# Reading an antibody interface with a DUF6471 protein

The target is a DUF6471 domain-containing protein from Pseudomonadota, and the sequence shown may be one domain of it.

Target sequence: MTGIEWSERAKALLKAELKRRNVGYRELAEKLTAMGIPETERNIANKISRGGFTAAFLLQCLSAIDCHTLRLSDG

The binder is an antibody Fv with a heavy chain (HC) and a light chain (LC).

Starting design: VH: QVQLVQSGAEVKKPGSSVKVSCKASGYTFDDYYMHWVRQAPGQGLEWMGIIFIYTGLTYYNQRFKGRVTITADESTSTAYMELSSLRSEDTAVYYCARGDKDELSLDYWGQGTLVTVSS VL: DIVMTQTPLSLSVTPGQPASISCRSSQSLLNEDGDTFLHWYLQKPGQSPQLLIYKVSNRFSGVPDRFSGSGSGTDFTLKISRVEAEDVGVYYCMQLTATPPTFGQGTKLEIK

Predicted complex (target, then binder):
């Protein structure tokens, strides 16, 4: 599996958890900023669309939506 | 026209609380943020906290955490800041300021509310 | 906290002359998305602060073009090409790239 394919999996996992919780990018930006991590809706949309975001960004997003476990076998 | 109108000046005793209101008009209230900033006499500006009107989430300067509570009422387009356990050092002008969600600038400010804490 | 340091703290200018105010941050204000949330405010005597420049160099609506901002990283400058009497007050830089947002200590501009 290529690095691009891993980036698409990471994007898909994050988008799935956001969709499951009905959290849009505006709300995500506000949640992250309220945790002390300044973000804008535009910048989140760009990061997620490109994929290849950092593991730190992924963990911050999952924490912001109270996601404490991630299933990697959904792939 | 964007306008932020704050409640009037207050004189408080040490140990009490104050709640300052900020009524917004001229724009869609939940499309923006509301910040609170204070200025002690003859001093600079100090950021206190923010409310994200759309979600109701808040973030406070840790210097004030535990004493500051920021709320909003969408039905009246009014934000509030409450500061508890007042000390003489809390004597200041308190401003509300509208936050742009994209540029993160404080683009329009209220007229300020003088809070005087004296025994 | 990011410390914002302004120089000078005070300046006195003859009308029609230029003015320049420096703002330095203790850390880079460039975020990973290429944004720099560095803003400039003017507080005229007896008034609330008002936004002049947002994100380093963008003039806010209604701000005269004699005001300009520049800089990057940790060093930023506000320039007034020709100072007018209405420009009197205290100028503040502010950053929101990191939490908590912080202000510079202010630069008082007076007319000679």
């Amino acid at each position: 599996m290529t690095g691009i394919e891993w980036s698409e999996r990471a994007k898909a996992l994050l988008k799935a958890e956001l969709k499951r919780r009905n959290v849009g990018y505006r709300e995500l930006a506000e949640k992250l900023t309220a945790m002390g991590i300044p973000e804008t809706e535009r910048n989140i949309a760009n990061k997620i669309s490109r994929g290849g975001f950092t593991a730190a960004f992924l963990l911050q997003c999952l924490s912001a939506i109270d996601c404490h476990t991630l299933r990697l076998s959904d792939g | 026209q964007v306008q932020l109108v704050q409640s009037g000046a207050e004189v408080k005793k040490p140990g009490s609380s104050v709640k300052v209101s900020c009524k917004a008009s001229g724009y869609t209230f939940d499309d923006y943020y509301m910040h609170w900033v204070r200025q002690a006499p003859g001093q600079g500006l100090e950021w206190m906290g923010i409310i994200f009107i759309y979600t109701g989430l808040t973030y406070y300067n840790q210097r004030f955490k535990g004493r500051v509570t920021i709320t909003a009422d969408e039905s009246t387009s009014t934000a509030y800041m409450e500061l508890s356990s007042l000390r003489s050092e809390d004597t200041a002008v308190y401003y509300c300021a509208r936050g742009d969600k994209d540029e993160l600038s404080l683009d329009y400010w209220g007229q300020g509310t003088l809070v005087t804490v004296s025994s | 906290d990011i410390v914002m340091t302004q120089t000078p703290l005070s300046l006195s200018v003859t009308p029609g002359q230029p003015a320049s105010i420096s703002c330095r941050s203790s850390q880079s204000l460039l975020n990973e998305d290429g944004d720099t949330f560095l803003h400039w405010y003017l507080q005229k005597p007896g008034q609330s602060p008002q936004l002049l420049i947002y994100k380093v160099s963008n003039r806010f609506s209604g701000v005269p073009d004699r005001f300009s901002g520049s800089g990057s990283g940790t060093d930023f400058t506000l320039k007034i090409s020709r100072v007018e009497a209405e420009d009197v007050g205290v100028y503040y830089c502010m950053q929101l790239t990191a939490t908590p947002p912080t202000f510079g200590q202010g630069t008082k501009l007076e007319i000679k």

The site runs from a helical stretch spanning target R26 to M35, through a loop carrying G36 to T40, to helical residues E41, R42, N43 and K47. Binder residues always carry HC or LC, and numbering is sequential along each chain. All structures and binding effects here are computed rather than measured.

## HC CDR3 and CDR2

Problem: HC D102, in CDR3, only grazes target T40. Up, down, or flat: predicted binding after HC D102→E?

Solution: Up. The glutamate hydrogen-bonds to T40 and the backbone of E41 and R42, and rests against R42. Its extra reach probably outweighs the nearby negative charge of E41. This variant becomes the running best.

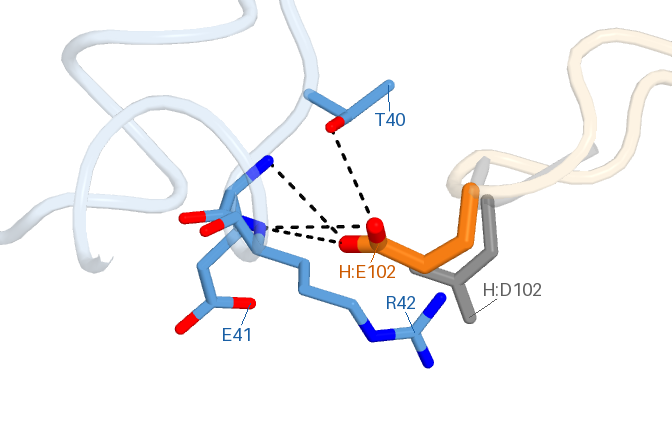
HC D102→E beside target T40, E41 and R42, with the old side chain gray, the new one orange and target residues blue. Each close-up shows one of several predicted models, with close polar atoms joined by dashes; a bond that most other predictions lack is treated as absent in the text.

Problem: In the running best, HC K101 of CDR3 forms a salt bridge with target E41. Does HC K101→H make the modelled binder stickier?

Solution: No, it is predicted to be less sticky, so lysine stays. Histidine merely brushes R26 and T40, while HC Y54 loses its packing against E30 and HC E102 its hydrogen bond to T40. A shorter, mostly neutral side chain probably cannot replace the charge pairing.

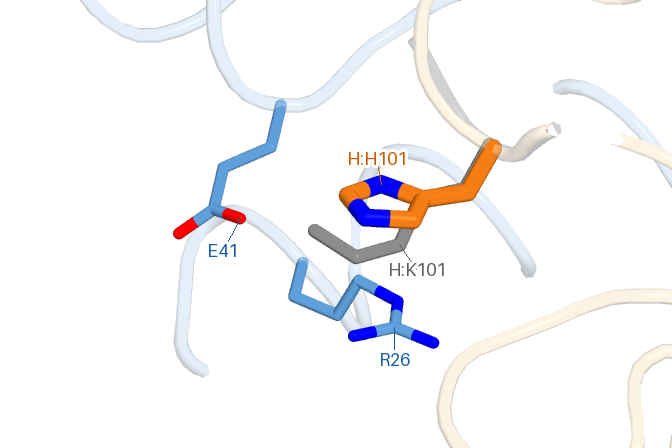
HC K101→H with target R26 and E41.

Problem: HC L57, in CDR2, lies against target K31 and A34. Judge the HC L57→H variant: does predicted binding drop?

Solution: Yes, it drops sharply, and leucine stays. The binding geometry is too uncertain to read contacts from, so a poor fit of the polar ring is only a guess.

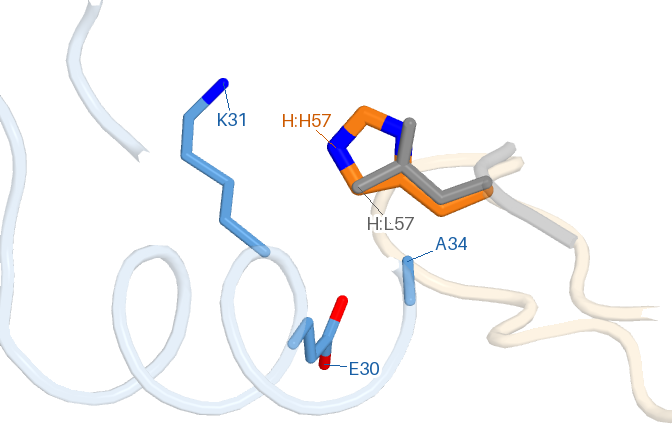
HC L57→H with target E30, K31 and A34.

## Charged residues in LC CDR1 and HC CDR3

Problem: LC D33, in CDR1, touches target N43 and forms a salt bridge with K47, but sits near the like-charged E39. Does LC D33→N give better predicted affinity than the running best has?

Solution: No, predicted affinity is poorer, and aspartate stays. Asparagine keeps the N43 contact but loses the bridge. That pairing seems to matter more than relief from E39 or a new salt bridge between HC E103 and R42.

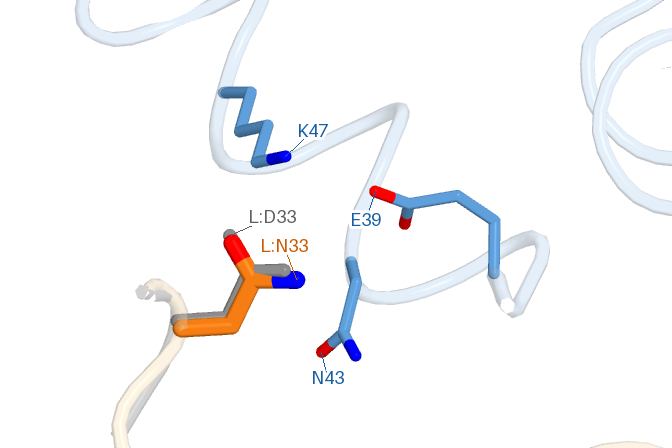
LC D33→N with target E39, N43 and K47.

Problem: HC K101 pairs with target E41. How would HC K101→R change the binder's modelled engagement?

Solution: It strengthens predicted engagement and is carried forward. Arginine keeps the E41 bridge and also lies against R26, despite their shared charge. Taken with the histidine result, this suggests that the position favors a long, positive side chain.

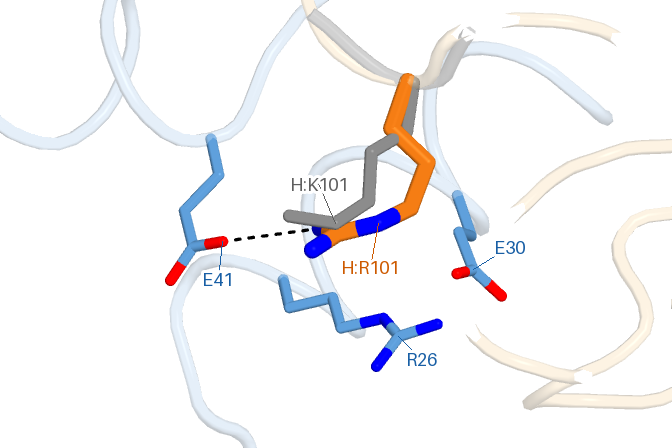
HC K101→R with target R26, E30 and E41.

## Aromatic residues in HC CDR2 and LC CDR1

Problem: HC F52, in CDR2, sits against target E30, T33 and A34. Would HC F52→L be predicted to mature affinity?

Solution: Yes, computed affinity improves, and leucine joins the running best. It touches the same residues, and HC Y59 gains contact with M35. The smaller hydrophobic side chain may let the loop settle more comfortably on the helix.

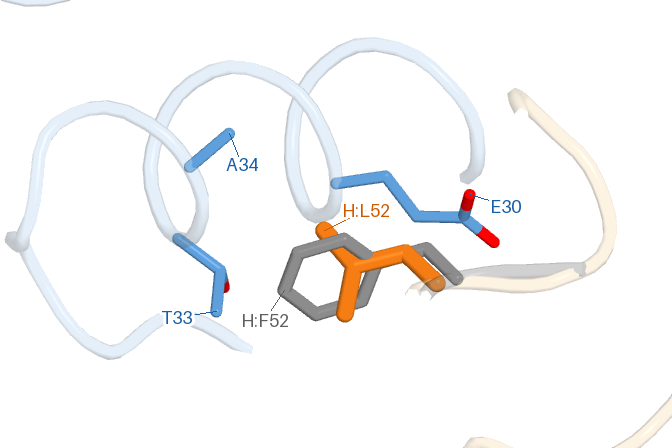
HC F52→L with target E30, T33 and A34.

Problem: LC F37, in CDR1, makes only glancing contact with target T40 and N43. Up, down, or flat: predicted binding after LC F37→Y?

Solution: Flat, so phenylalanine stays. Tyrosine adds a hydrogen bond to N43, which may only repay the cost of taking those polar groups out of water.

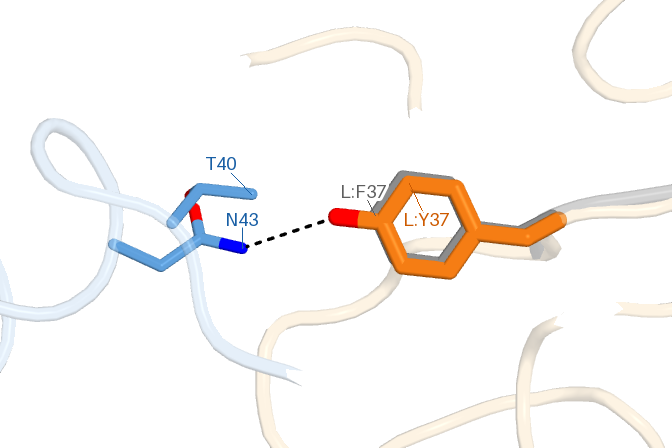
LC F37→Y with target T40 and N43.

## HC CDR2 along the target helix

Problem: HC L57 rests on target K31 and A34. Does HC L57→G make the modelled binder stickier?

Solution: No, it is predicted to be about equally sticky, and the change is not kept. Glycine hardly reaches A34, which suggests that the leucine's packing contributes little overall.

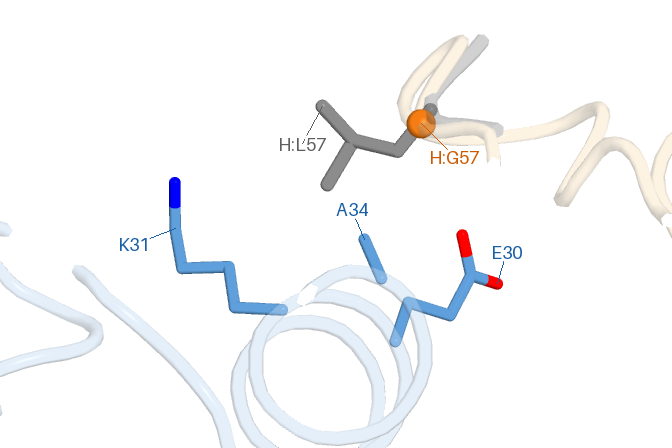
HC L57→G with target E30, K31 and A34.

Problem: HC Y54 lies against target R26 and E30. Judge the HC Y54→S variant: does predicted binding drop?

Solution: No, it holds steady, and the running best stands. Serine only skims both residues. Meanwhile HC R101 trades its E41 salt bridge for one with E30, packs there and hydrogen-bonds to the R26 backbone. This rearrangement may compensate for the missing ring.

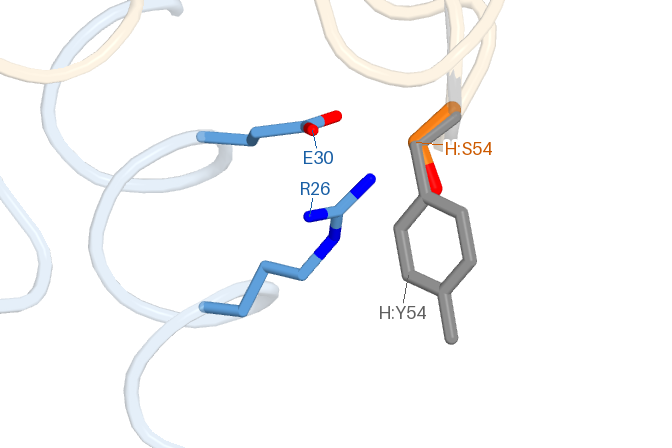
HC Y54→S with target R26 and E30.

Problem: HC L52 contacts target E30, T33 and A34. Does HC L52→Y give better predicted affinity than the running best has?

Solution: No, predicted affinity is far poorer, so leucine remains. Tyrosine touches the same residues, but packing is lost between HC Y59 and M35 and between LC T99 and P38. Since phenylalanine also trails leucine, a bulky ring probably holds other parts of the interface apart.

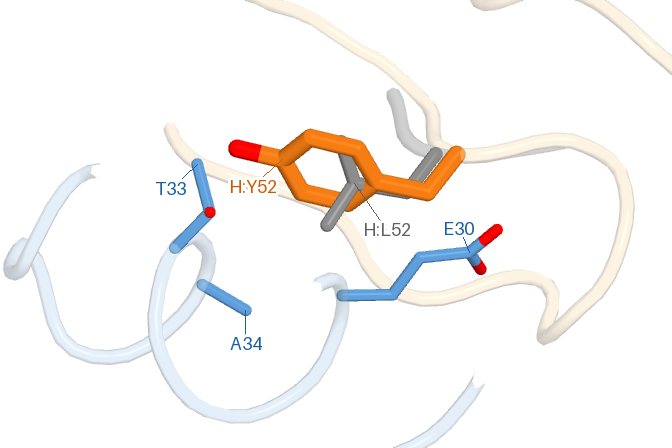
HC L52→Y with target E30, T33 and A34.

Problem: HC L57 meets target K31 and A34. How would HC L57→F change modelled engagement?

Solution: It weakens predicted engagement and is set aside. Phenylalanine keeps both contacts, but HC L52 loses its packing against A34. With glycine tolerated and histidine strongly disfavored, this position seems short of room for a ring.

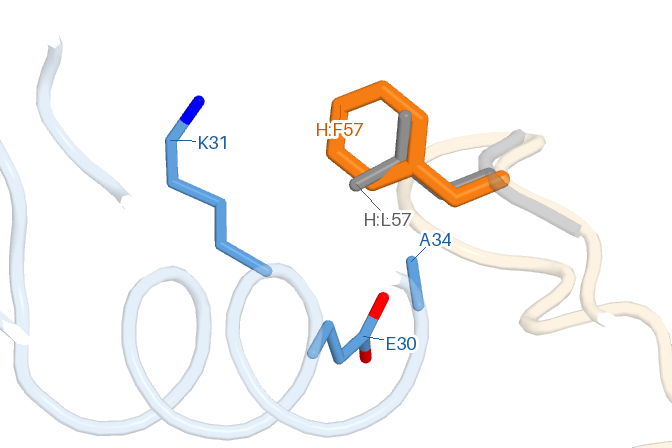
HC L57→F with target E30, K31 and A34.

## Across the HC loops

Problem: HC S105, in CDR3, has no consistent contact with the target. Would HC S105→N be predicted to mature affinity?

Solution: No, computed affinity stays flat, and serine is retained. Asparagine makes no lasting contact either, which likely explains the result.

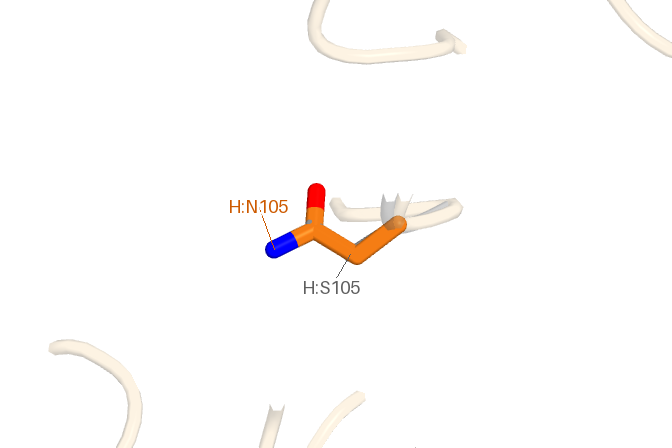
HC S105→N, with no target residue close enough to be drawn.

Problem: HC Y33, in CDR1, leans on target E30. Up, down, or flat: predicted binding after HC Y33→E?

Solution: Down, by a large margin, so tyrosine stays. Glutamate finds no stable contact with the target. It gives up the ring's packing and is probably repelled by E30.

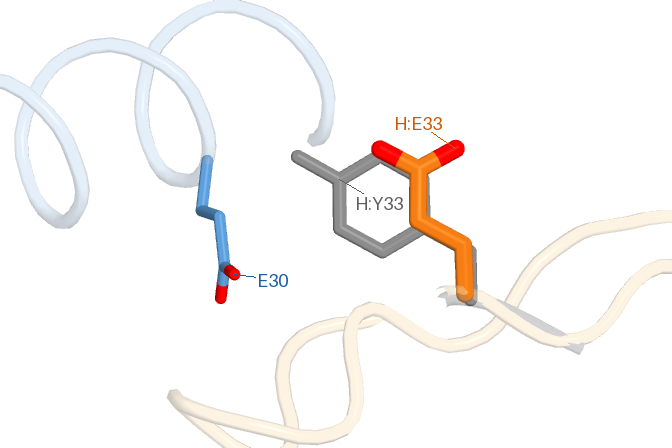
HC Y33→E with target E30.

Problem: HC Y59, in CDR2, covers target A34, M35 and G36 at the end of the helix. Does HC Y59→R make the modelled binder stickier?

Solution: No, it is predicted to be about equally sticky, and tyrosine remains. Arginine keeps that packing and hydrogen-bonds to the backbone of A34 and M35, but LC T99 no longer rests on P38. The gains and the loss may cancel.

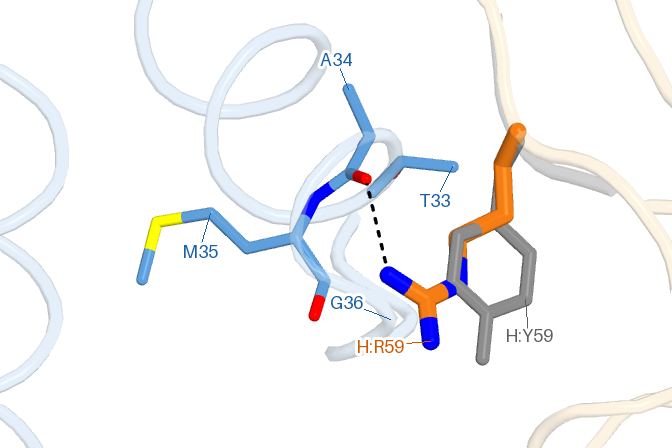
HC Y59→R with target T33, A34, M35 and G36.

Problem: HC Y33 sits against target E30. Judge the HC Y33→D variant: does predicted binding drop?

Solution: Yes, it drops steeply, and the change is not kept. Aspartate puts a negative charge beside E30, while HC R101 loses its E41 bridge and HC E102 its hydrogen bond to T40. As with glutamate, lost packing and repulsion are plausible causes, though these variants cannot separate them.

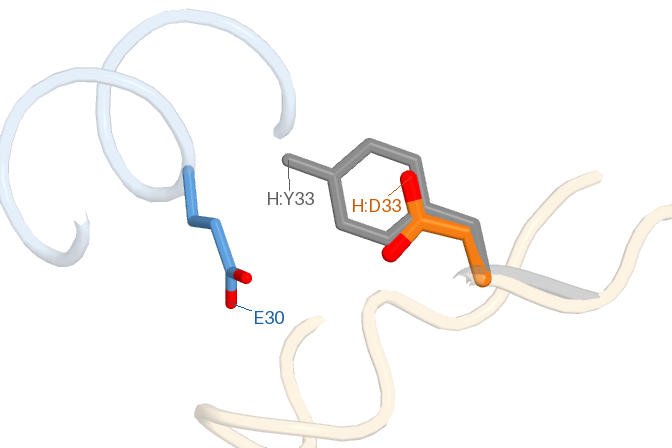
HC Y33→D with target E30.

## The whole interface

The best design combines HC F52→L/K101→R/D102→E and is predicted to bind far better than the start, with a confidently modelled interface.

Final design: VH: QVQLVQSGAEVKKPGSSVKVSCKASGYTFDDYYMHWVRQAPGQGLEWMGIILIYTGLTYYNQRFKGRVTITADESTSTAYMELSSLRSEDTAVYYCARGDREELSLDYWGQGTLVTVSS VL: DIVMTQTPLSLSVTPGQPASISCRSSQSLLNEDGDTFLHWYLQKPGQSPQLLIYKVSNRFSGVPDRFSGSGSGTDFTLKISRVEAEDVGVYYCMQLTATPPTFGQGTKLEIK

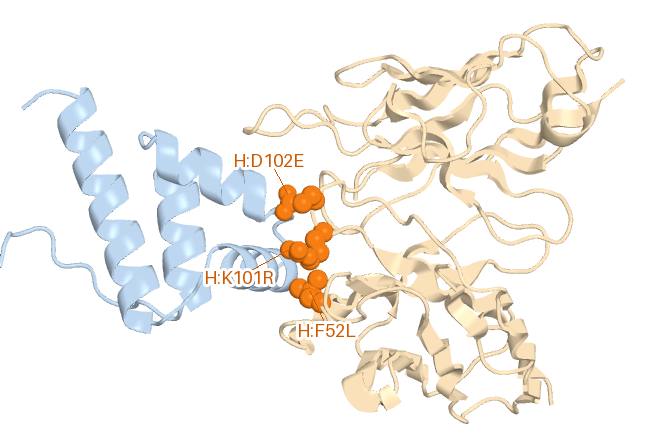
The final complex, with the target pale blue, the binder pale orange and side chains that differ from the start as orange spheres.

Along the target helix around E30 and A34, the predictions favor tyrosine at HC 33 and a compact hydrophobic residue, leucine, at HC 52. Around T40 to R42, they favor long charged side chains: arginine at HC 101 to pair with E41, and glutamate at HC 102 to reach the backbone. They also favor a negative charge at LC 33, facing K47.

HC 54, HC 59, HC 105 and LC 37 tolerate the replacements tried, and an added hydrogen bond does not by itself raise predicted affinity. The changes to avoid, by these predictions, are acids at HC 33, aromatic rings at HC 52 or HC 57, histidine at HC 101 and loss of the charge at LC 33.